Client: We are looking at a nanobody against an anti-sigma factor antagonist from Nocardioides, possibly one domain of it. Both chains are numbered sequentially, so the nanobody numbers follow no antibody scheme. The target sequence is: MSPAESDPTPDEALSFDVSIGERACVISATGDIDITTAERLRTRLLELADEGHVNQVLAFEGDVFLDSVGLGALVSIRRRLHVLGGALVLACSNDVVLRLLRLTSLDKVVAVHPTVEEALDREFAG
The starting nanobody, our first incumbent, is: QVQLQESGGGLVQPGGSLRLSCAASGRGFSIFSMGWFRQAPGKGREFVASITGFSSKTDYTDSVKGRFTISRDNAKNTMYLQMNNLKPEDTATYYCARARGYDNPRSPEDFPHWGQGTQVTVSS

Computed backbone of the complex, before any changes:
């Protein structure tokens, strides 16, 4: 077990903040979205949906890393929001993450935009 | 928890200028709208200006349009209010505030987080 990082709590390995708007809520995420954190992210986003925030922009505004478990969680969230009449949209300008989304074709099932503003304007304009 | 700290207030003559700063702690600064309010003795808090998260769109109360400019530097987690051509009626305690969302609100109820205030006095 290395110091500080060998087994961080899920909250330390992934952080996110929620900003509420009329058309959608924005979730800004930093850190790892993987087997150790994906369920916490999924749970929080689905709690927001249960509160009526069914249109969601997930923004990767800092250093973010996704693996296949994280990608599966995003697909699961997207499917649930769709059932509730809403949508999941990604805002991302991180080249590493963008390449992963393209290679896995997730960008074909979830809209991806370079900024939160563009995501809101393109996908959730009133 | 987010903490907000204002600076830059002081005593200035009519027609003068001041620049207020609001330093924010905590994560996620860029995704929240920010605002300036002011309060004169015996009055409620009055909306002065706001700036949205993301797109930095601005809004101003009529009495400060053309004289005050709100801005933000997300890299420094700081919001600013440049106040030019100050008038005695601008005398107040100025508060920075952070909204719960990214829309452009004007009501104090939309701002759950507040700084402690900085005094601006415009007097001869």
């Amino acid at each position: 077990m290395s110091p500080a990082e060998s087994d961080p709590t899920p909250d330390e390995a992934l952080s996110f903040d929620v900003s509420i708007g009329e058309r959608a809520c924005v979730i800004s995420a930093t850190g790892d979205i993987d087997i150790t954190t994906a369920e916490r992210l999924r749970t929080r986003l689905l709690e927001l949906a249960d509160e009526g925030h069914v249109n969601q922009v997930l923004a990767f505004e800092g250093d973010v890393f996704l693996d296949s478990v994280g990608l599966g969680a995003l697909v699961s969230i997207r499917r649930r929001l769709h059932v509730l009449g809403g949508a999941l949209v990604l805002a991302c300008s991180n080249d590493v993450v963008l390449r992963l989304l393209r290679l896995t074709s997730l960008d074909k099932v979830v809209a991806v935009h370079p900024t939160v503003e563009e995501a809101l304007d393109r996908e959730f304009a009133g | 928890q987010v903490q907000l700290q204002e600076s830059g207030g002081g005593l200035v003559q009519p027609g003068g200028s001041l620049r207020l700063s609001c330093a924010a702690s905590g994560r996620g600064f860029s995704i929240f709208s920010m605002g300036w309010f002011r309060q004169a003795p015996g009055k409620g808090r009055e909306f002065v200006a706001s700036i949205t998260g993301f797109s930095s769109k601005t809004d101003y109360t009529d009495s400060v349009k053309g004289r005050f400019t709100i801005s933000r530097d997300n890299a420094k987690n700081t919001m600013y209010l440049q106040m030019n051509n100050l008038k005695p009626e601008d005398t107040a305690t100025y508060y920075c505030a952070r909204a719960r969302g990214y829309d452009n609100p004007r009501s104090p109820e939309d701002f759950p987080h507040w700084g402690q205030g900085t005094q601006v006095t415009v007097s001869s």
Where does it sit?

Consultant: On a strand from Ser15 to Ile20 of the target, the loop at Gly21 to Ala24, the neighbouring strand through Val26, and a helix carrying Val116, Glu117, Leu120 and Asp121. All three binder loops (CDRs) take part. Everything here, structures and outcomes alike, is computed: a model's interface score stands in for binding, and nothing has been measured.

Client: The first candidate is R100H/G101Y, two neighbours in CDR3. Better, worse or a tie?

Consultant: Worse, by a wide predicted margin, so the incumbent stays. His100 keeps the backbone-to-backbone hydrogen bond that Arg100 makes with target Ile20, and Tyr101 packs against Ile20, where Gly101 made only slight contact. Those contacts don't explain the drop. A bulky ring replacing glycine may simply fit poorly, but the pair can't be separated.

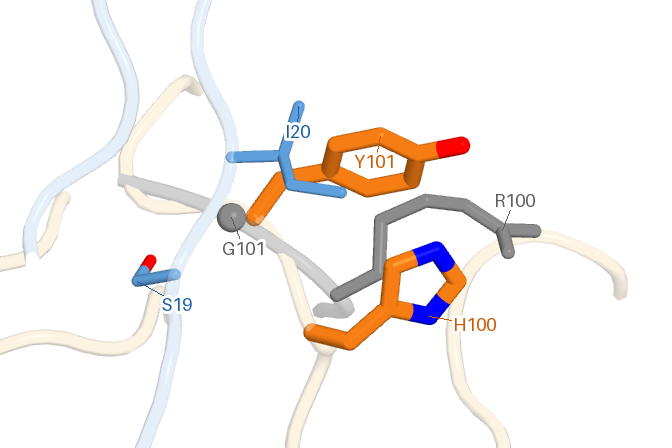
R100H/G101Y beside target Ser19 and Ile20, with the old side chains gray, the new ones orange and the target's residues blue. Dashes in these pictures mark polar contacts in a single prediction; the text goes by what most predictions agree on, which may be fewer bonds.

Client: Next, Y102I, also in CDR3. Does it reinforce the interaction?

Consultant: No, it is predicted to undermine it badly; the incumbent stays. Tyr102 packs on target Ser19, Ile20, Gly21, Ala24, Val26 and Leu120. Its side chain also hydrogen-bonds to the backbone of Ala24, while its own backbone bonds to Ser19 and Ile20. The model can't place Ile102 with confidence. Isoleucine is greasy but has no hydroxyl, so the loss of that polar bond probably matters.

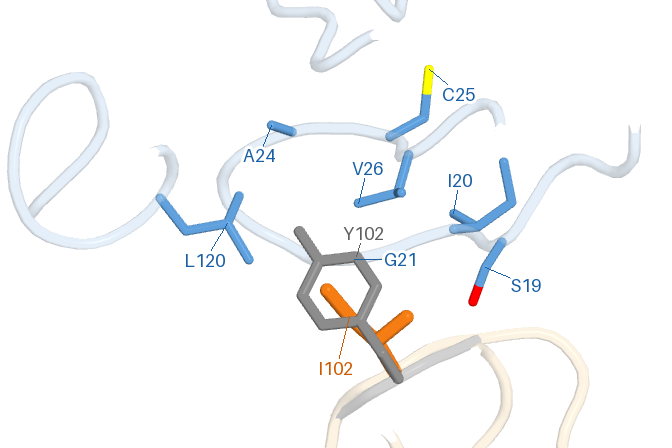
Y102I, laid onto the earlier design's pose, with target Ser19, Ile20, Gly21, Ala24, Cys25, Val26 and Leu120.

Client: Y102T puts a hydroxyl back on a smaller side chain. Is it worth pursuing for binding?

Consultant: No, it is predicted to bind far worse, and the incumbent is kept. Thr102 has no reliable placement either. Threonine can hydrogen-bond but lacks the aromatic ring, so a hydroxyl alone is probably not enough to replace tyrosine against this mostly nonpolar surface.

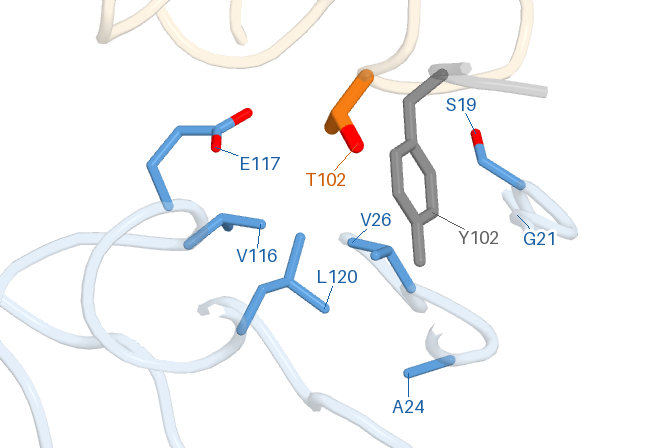
Y102T near target Ser19, Gly21, Ala24, Val26, Val116, Glu117 and Leu120.

Client: S55R/Y102L joins a CDR2 change to another at the tyrosine. What is the effect?

Consultant: Negative, and strongly so in the predictions; neither change is carried forward. Ser55 packs on target Glu117, and Tyr102 has the broad contacts already described. Neither replacement gets a confident position. Leucine, like isoleucine, offers no polar group for Ala24's backbone, which may contribute, but this candidate can't say what Arg55 does by itself.

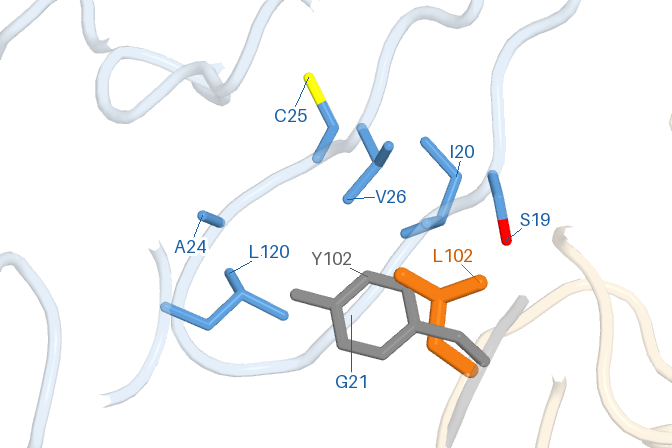
Y102L, laid onto the earlier design's pose, with target Ser19, Ile20, Gly21, Ala24, Cys25, Val26 and Leu120.

Client: F54Y/Y102Q: would that tighten the grip or loosen it?

Consultant: Loosen it, by a large predicted margin, so the incumbent stands. Phe54, in CDR2, packs on target Val26 and Val116; neither Tyr54 nor Gln102 is placed with confidence. Glutamine is polar but not aromatic, a likely handicap at 102. The share owed to Tyr54 is unknown.

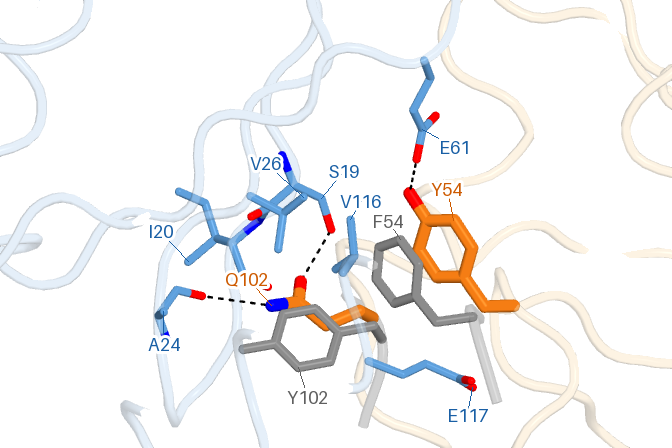
F54Y/Y102Q near target Ser19, Ile20, Ala24, Val26, Glu61, Val116 and Glu117.

Client: D103S/P112A makes two CDR3 side chains smaller. Could it boost binding?

Consultant: No, the prediction is a sharp drop in binding; we keep the incumbent. Asp103's side chain hydrogen-bonds to the backbone of target Glu22, although its negative charge lies close to that residue's own. Ser103 holds no steady contact. Pro112 had none to begin with, and Ala112 has none. Phe54 gains packing on Leu120 while Ser55 loses Glu117. Losing the Glu22 bond is the likeliest reason, though the changes came together.

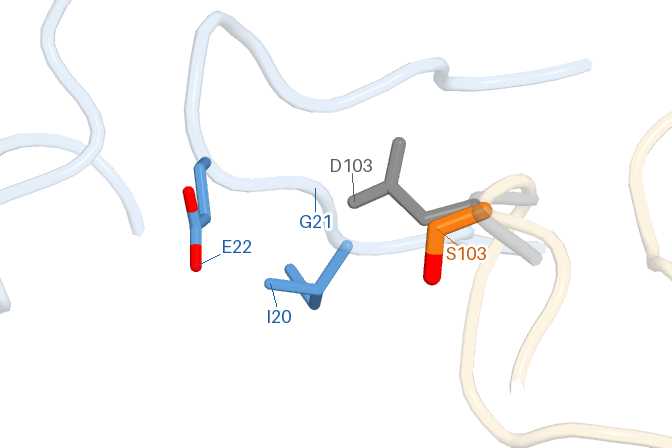
D103S near target Ile20, Gly21 and Glu22.

Client: D103E keeps the acid but lengthens it. Better, worse or a tie?

Consultant: A tie, as predicted, so the incumbent stays. Glu103 still hydrogen-bonds to Glu22's backbone, still sits near that like charge, and adds packing on Gly21. Elsewhere, Arg27's bond to the backbone of Phe16 and Ser55's packing on Glu117 disappear. Keeping the acid group probably preserves what counts here, with small gains and losses roughly cancelling.

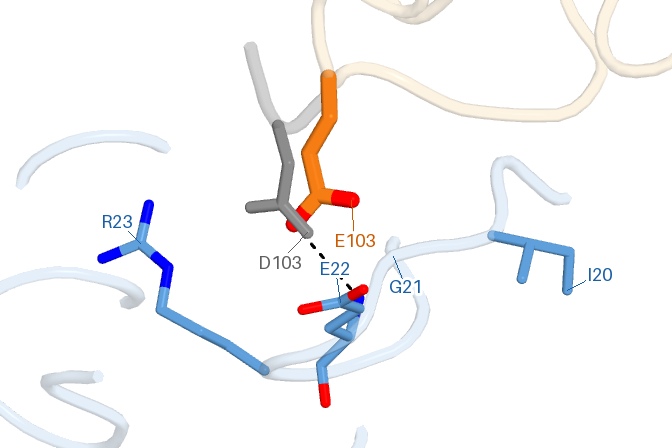
D103E near target Ile20, Gly21, Glu22 and Arg23.

Client: G101L changes that glycine alone. Is the interaction reinforced?

Consultant: No, it is predicted to be undermined, and heavily; the incumbent remains. Gly101 only grazes target Ser19 and Ile20, and Leu101 has no dependable placement. With so little contact to lose, the likelier problem is the added bulk in a place that suits glycine.

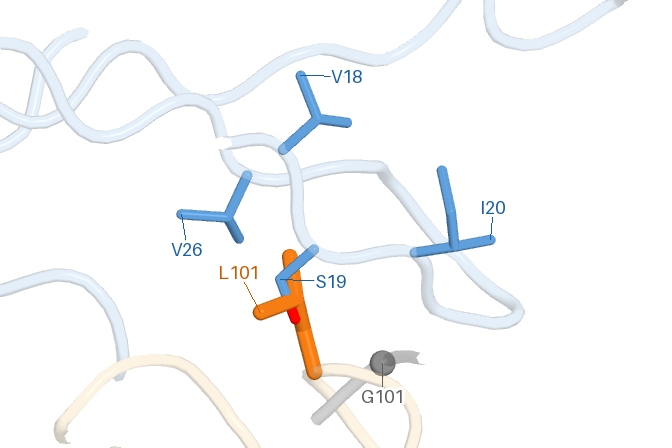
G101L, laid onto the earlier design's pose, with target Val18, Ser19, Ile20 and Val26.

Client: F54V/Y102N trims both aromatics. Worth pursuing?

Consultant: No, it is predicted to bind far worse, and the incumbent holds. Asn102 is placed this time, with hydrogen bonds to Ser19, Ile20 and Ala24, but the packing is gone. Val54 rests on Val116 and Glu117 instead of Val26 and Val116. The whole pose shifts: Ile31 gains Val26, while Arg27 and Ser55 lose contacts. Polar bonds without the ring's packing are probably too little, though the changes are entangled.

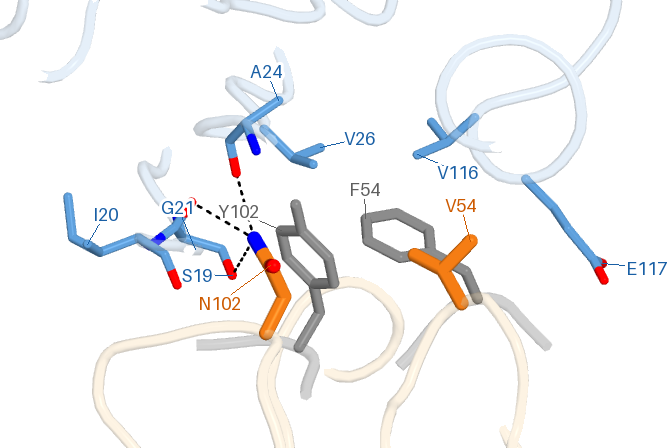
F54V/Y102N near target Ser19, Ile20, Gly21, Ala24, Val26, Val116 and Glu117.

Client: S55R now comes alone, in CDR2 facing the helix. Its effect?

Consultant: Positive, in the predictions, and it becomes the new incumbent. Ser55 merely packed on target Glu117; Arg55 forms a salt bridge with Asp121, and neighbouring Phe54 now packs on Glu117 too. A positive side chain facing an acidic stretch of helix is a natural match. It also suggests that Arg55 was not what sank the earlier pairing with Leu102.

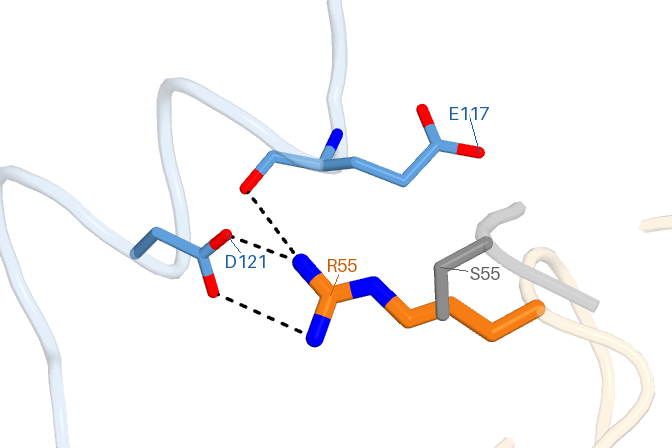
S55R near target Glu117 and Asp121.

Client: On that incumbent, R27N/R100L changes CDR1 and CDR3. Tighter or looser?

Consultant: Looser, by a plain predicted margin; the incumbent stays. Arg27 packs on target Ser15 and Asp17, bonds to Phe16's backbone and forms a salt bridge with Asp17. Asn27 keeps only a hydrogen bond to Ser15. Leu100 retains the backbone bond to Ile20. Losing the positive charge beside Asp17 is the likely cost, though Leu100 may contribute.

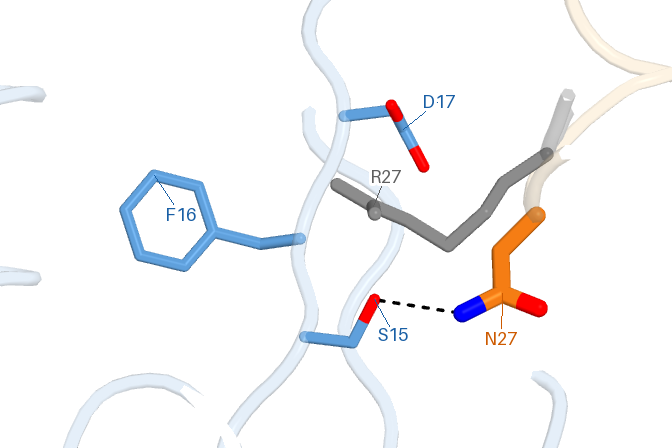
R27N near target Ser15, Phe16 and Asp17.

Client: F32V/R100K: could this pair boost binding?

Consultant: No, the pair is predicted to weaken binding severely, and the incumbent is kept. Phe32, in CDR1, packs on target Val18 and Ser19, while Arg100 contributes its backbone bond to Ile20. Neither Val32 nor Lys100 is placed with confidence. Valine offers less surface than phenylalanine, a possible cause, but the pair leaves the blame unassigned.

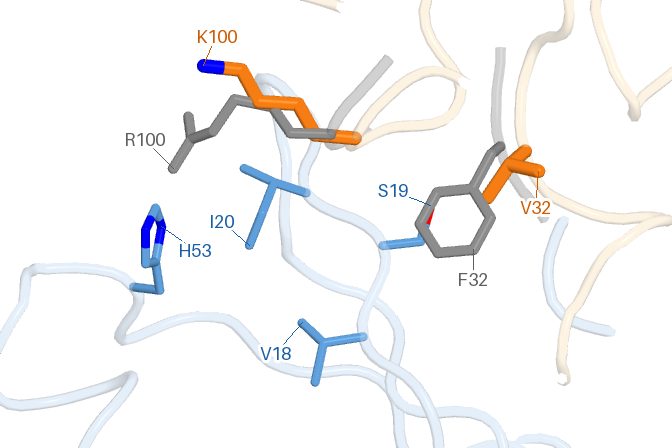
F32V/R100K near target Val18, Ser19, Ile20 and His53.

Client: Y102R tries a long, charged side chain at the tyrosine. Better, worse or a tie?

Consultant: Worse, again by a large predicted margin, so no change to the incumbent. Arg102 can't be placed reliably. It has length and hydrogen-bonding capacity, but its charge is probably a poor match for the nonpolar patch of Ile20, Ala24, Val26 and Leu120 that tyrosine covers.

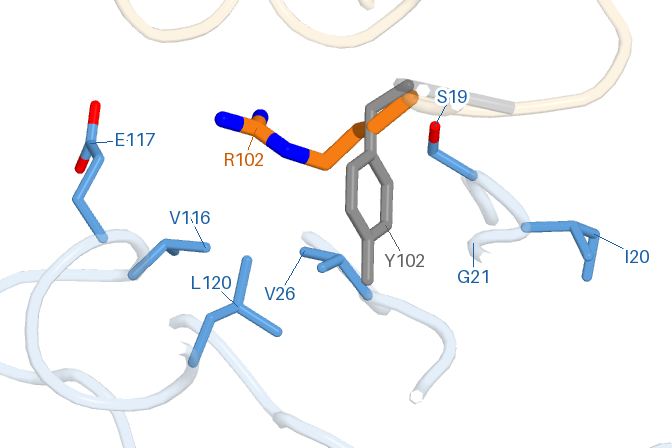
Y102R, laid onto the earlier design's pose, with target Ser19, Ile20, Gly21, Val26, Val116, Glu117 and Leu120.

Client: F32V by itself, then. Does it reinforce the interaction?

Consultant: No, it is predicted to undermine it, and by a large margin; the incumbent stays. Val32 has no confident position where Phe32 packed on Val18 and Ser19. So this change alone is enough for a heavy predicted loss, probably because valine is too small to cover the same surface.

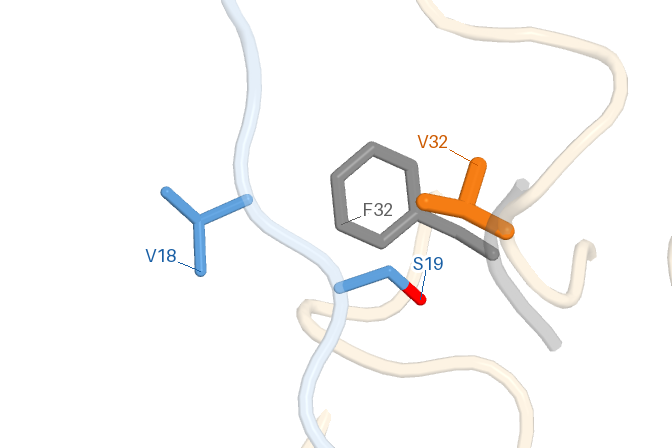
F32V near target Val18 and Ser19.

Client: F54I/P105Y reshapes CDR2 and adds an aromatic in CDR3. Worth pursuing?

Consultant: Yes, it is predicted to bind better, and it replaces the incumbent. Ile54 keeps Val116 and Glu117 but gives up Val26, which Ile31 picks up. Pro105 had no steady contact; Tyr105's side chain hydrogen-bonds to Ile20's backbone. Arg55 adds a salt bridge with Glu117, while Arg27 trades its bridge to Asp17 for a hydrogen bond to Ser15. The new polar contacts plausibly help, but the credit can't be divided between the two changes.

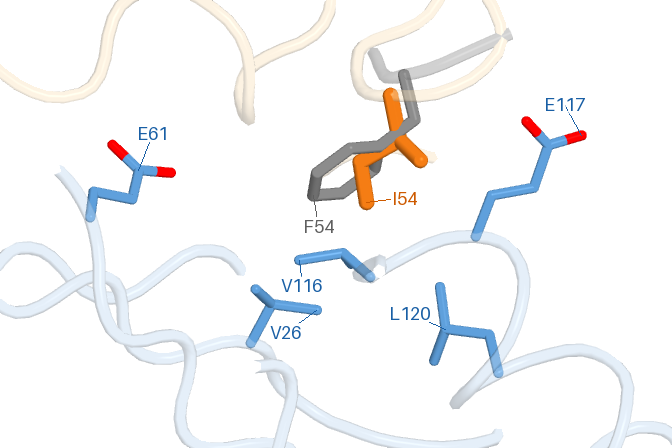
F54I near target Val26, Glu61, Val116, Glu117 and Leu120.

Client: R100H/G101D places an acid at the glycine. The effect?

Consultant: Negative, and strongly, by prediction; the incumbent stays. Neither His100 nor Asp101 is placed with confidence, so even the backbone bond from position 100 to Ile20 can't be relied on. A side chain of any kind at 101 may be unwelcome, though His100 is changed here too.

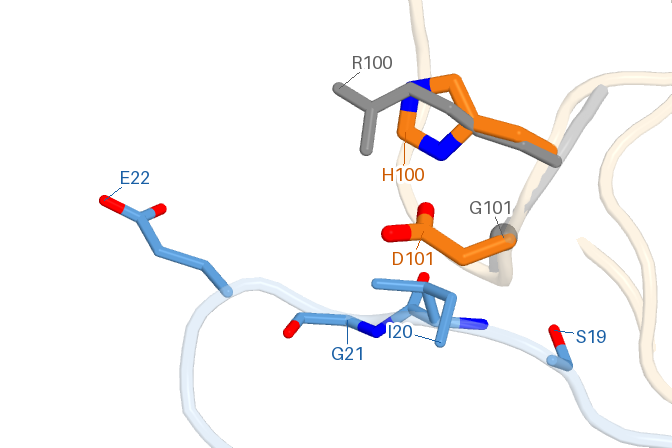
R100H/G101D, laid onto the earlier design's pose, with target Ser19, Ile20, Gly21 and Glu22.

Client: I31V/F32Y makes two mild changes in CDR1. Tighter or looser?

Consultant: Looser, by a plain predicted margin, so the incumbent stands. Val31 keeps its backbone bond to Ser19 and its packing on Ser19 and Val26. Tyr32 keeps all of Phe32's packing and even gains hydrogen bonds to Asp17 and to Val18's backbone. The contacts don't explain this loss.

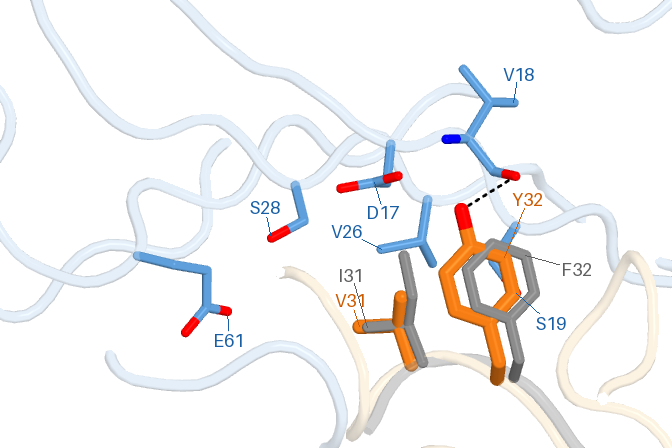
I31V/F32Y near target Asp17, Val18, Ser19, Val26, Ser28 and Glu61.

Client: Now Y102N alone, on the current incumbent. Could it boost binding?

Consultant: No, a large loss of binding is predicted, and the incumbent is kept. Tyr102 has its full set of contacts here, while Asn102 gets no confident placement. Asparagine is polar but has no ring to cover the nonpolar patch, the probable reason.

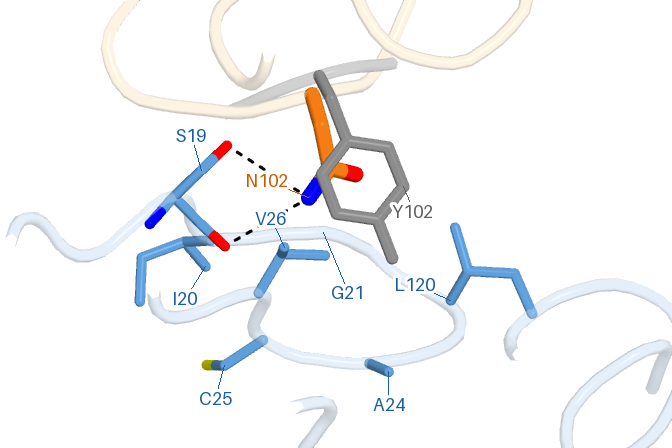
Y102N near target Ser19, Ile20, Gly21, Ala24, Cys25, Val26 and Leu120.

Client: So which design stands as the overall best?

Consultant: The one carrying S55R, F54I and P105Y, predicted to be far better than the start, with a confidently modelled interface. Its sequence is: QVQLQESGGGLVQPGGSLRLSCAASGRGFSIFSMGWFRQAPGKGREFVASITGIRSKTDYTDSVKGRFTISRDNAKNTMYLQMNNLKPEDTATYYCARARGYDNYRSPEDFPHWGQGTQVTVSS

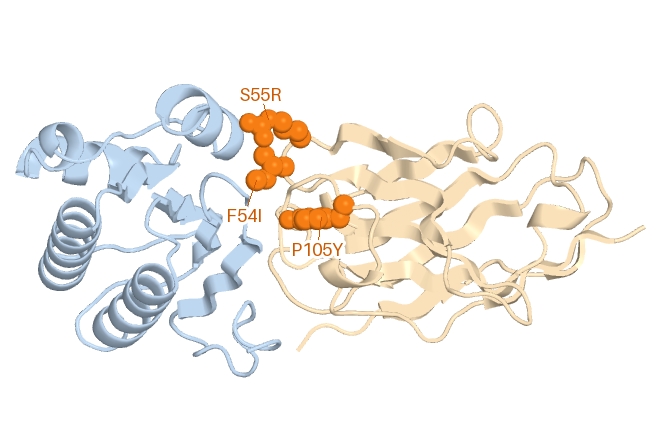
The whole final complex, target pale blue and binder pale orange, with the changed side chains as orange spheres.

Client: What does this target want from a binder?

Consultant: The predictions favor a tyrosine at 102 above all: it pairs a ring for the patch around Ile20, Ala24, Val26 and Leu120 with a polar group for Ala24's backbone, and every replacement fares far worse, whether greasy, small, polar or charged. Keep Gly101, since tyrosine, leucine and aspartate there all accompany heavy losses, leucine on its own. Keep Phe32 against Val18 and Ser19; valine is clearly poor, and tyrosine is doubtful because it was changed together with Ile31. At 103, keep an acid that reaches Glu22's backbone: aspartate and glutamate tie, while serine looks poor, with some doubt from its partner change.

Facing the helix, put arginine at 55 to meet Glu117 and Asp121. Isoleucine at 54 and tyrosine at 105 are favored as a pair, not proven singly. Arginine at 27 seems preferable to asparagine near Ser15 and Asp17, and position 100 serves through its backbone, but neither was tested alone. Above all, avoid giving up the ring at 102 or adding bulk at 101.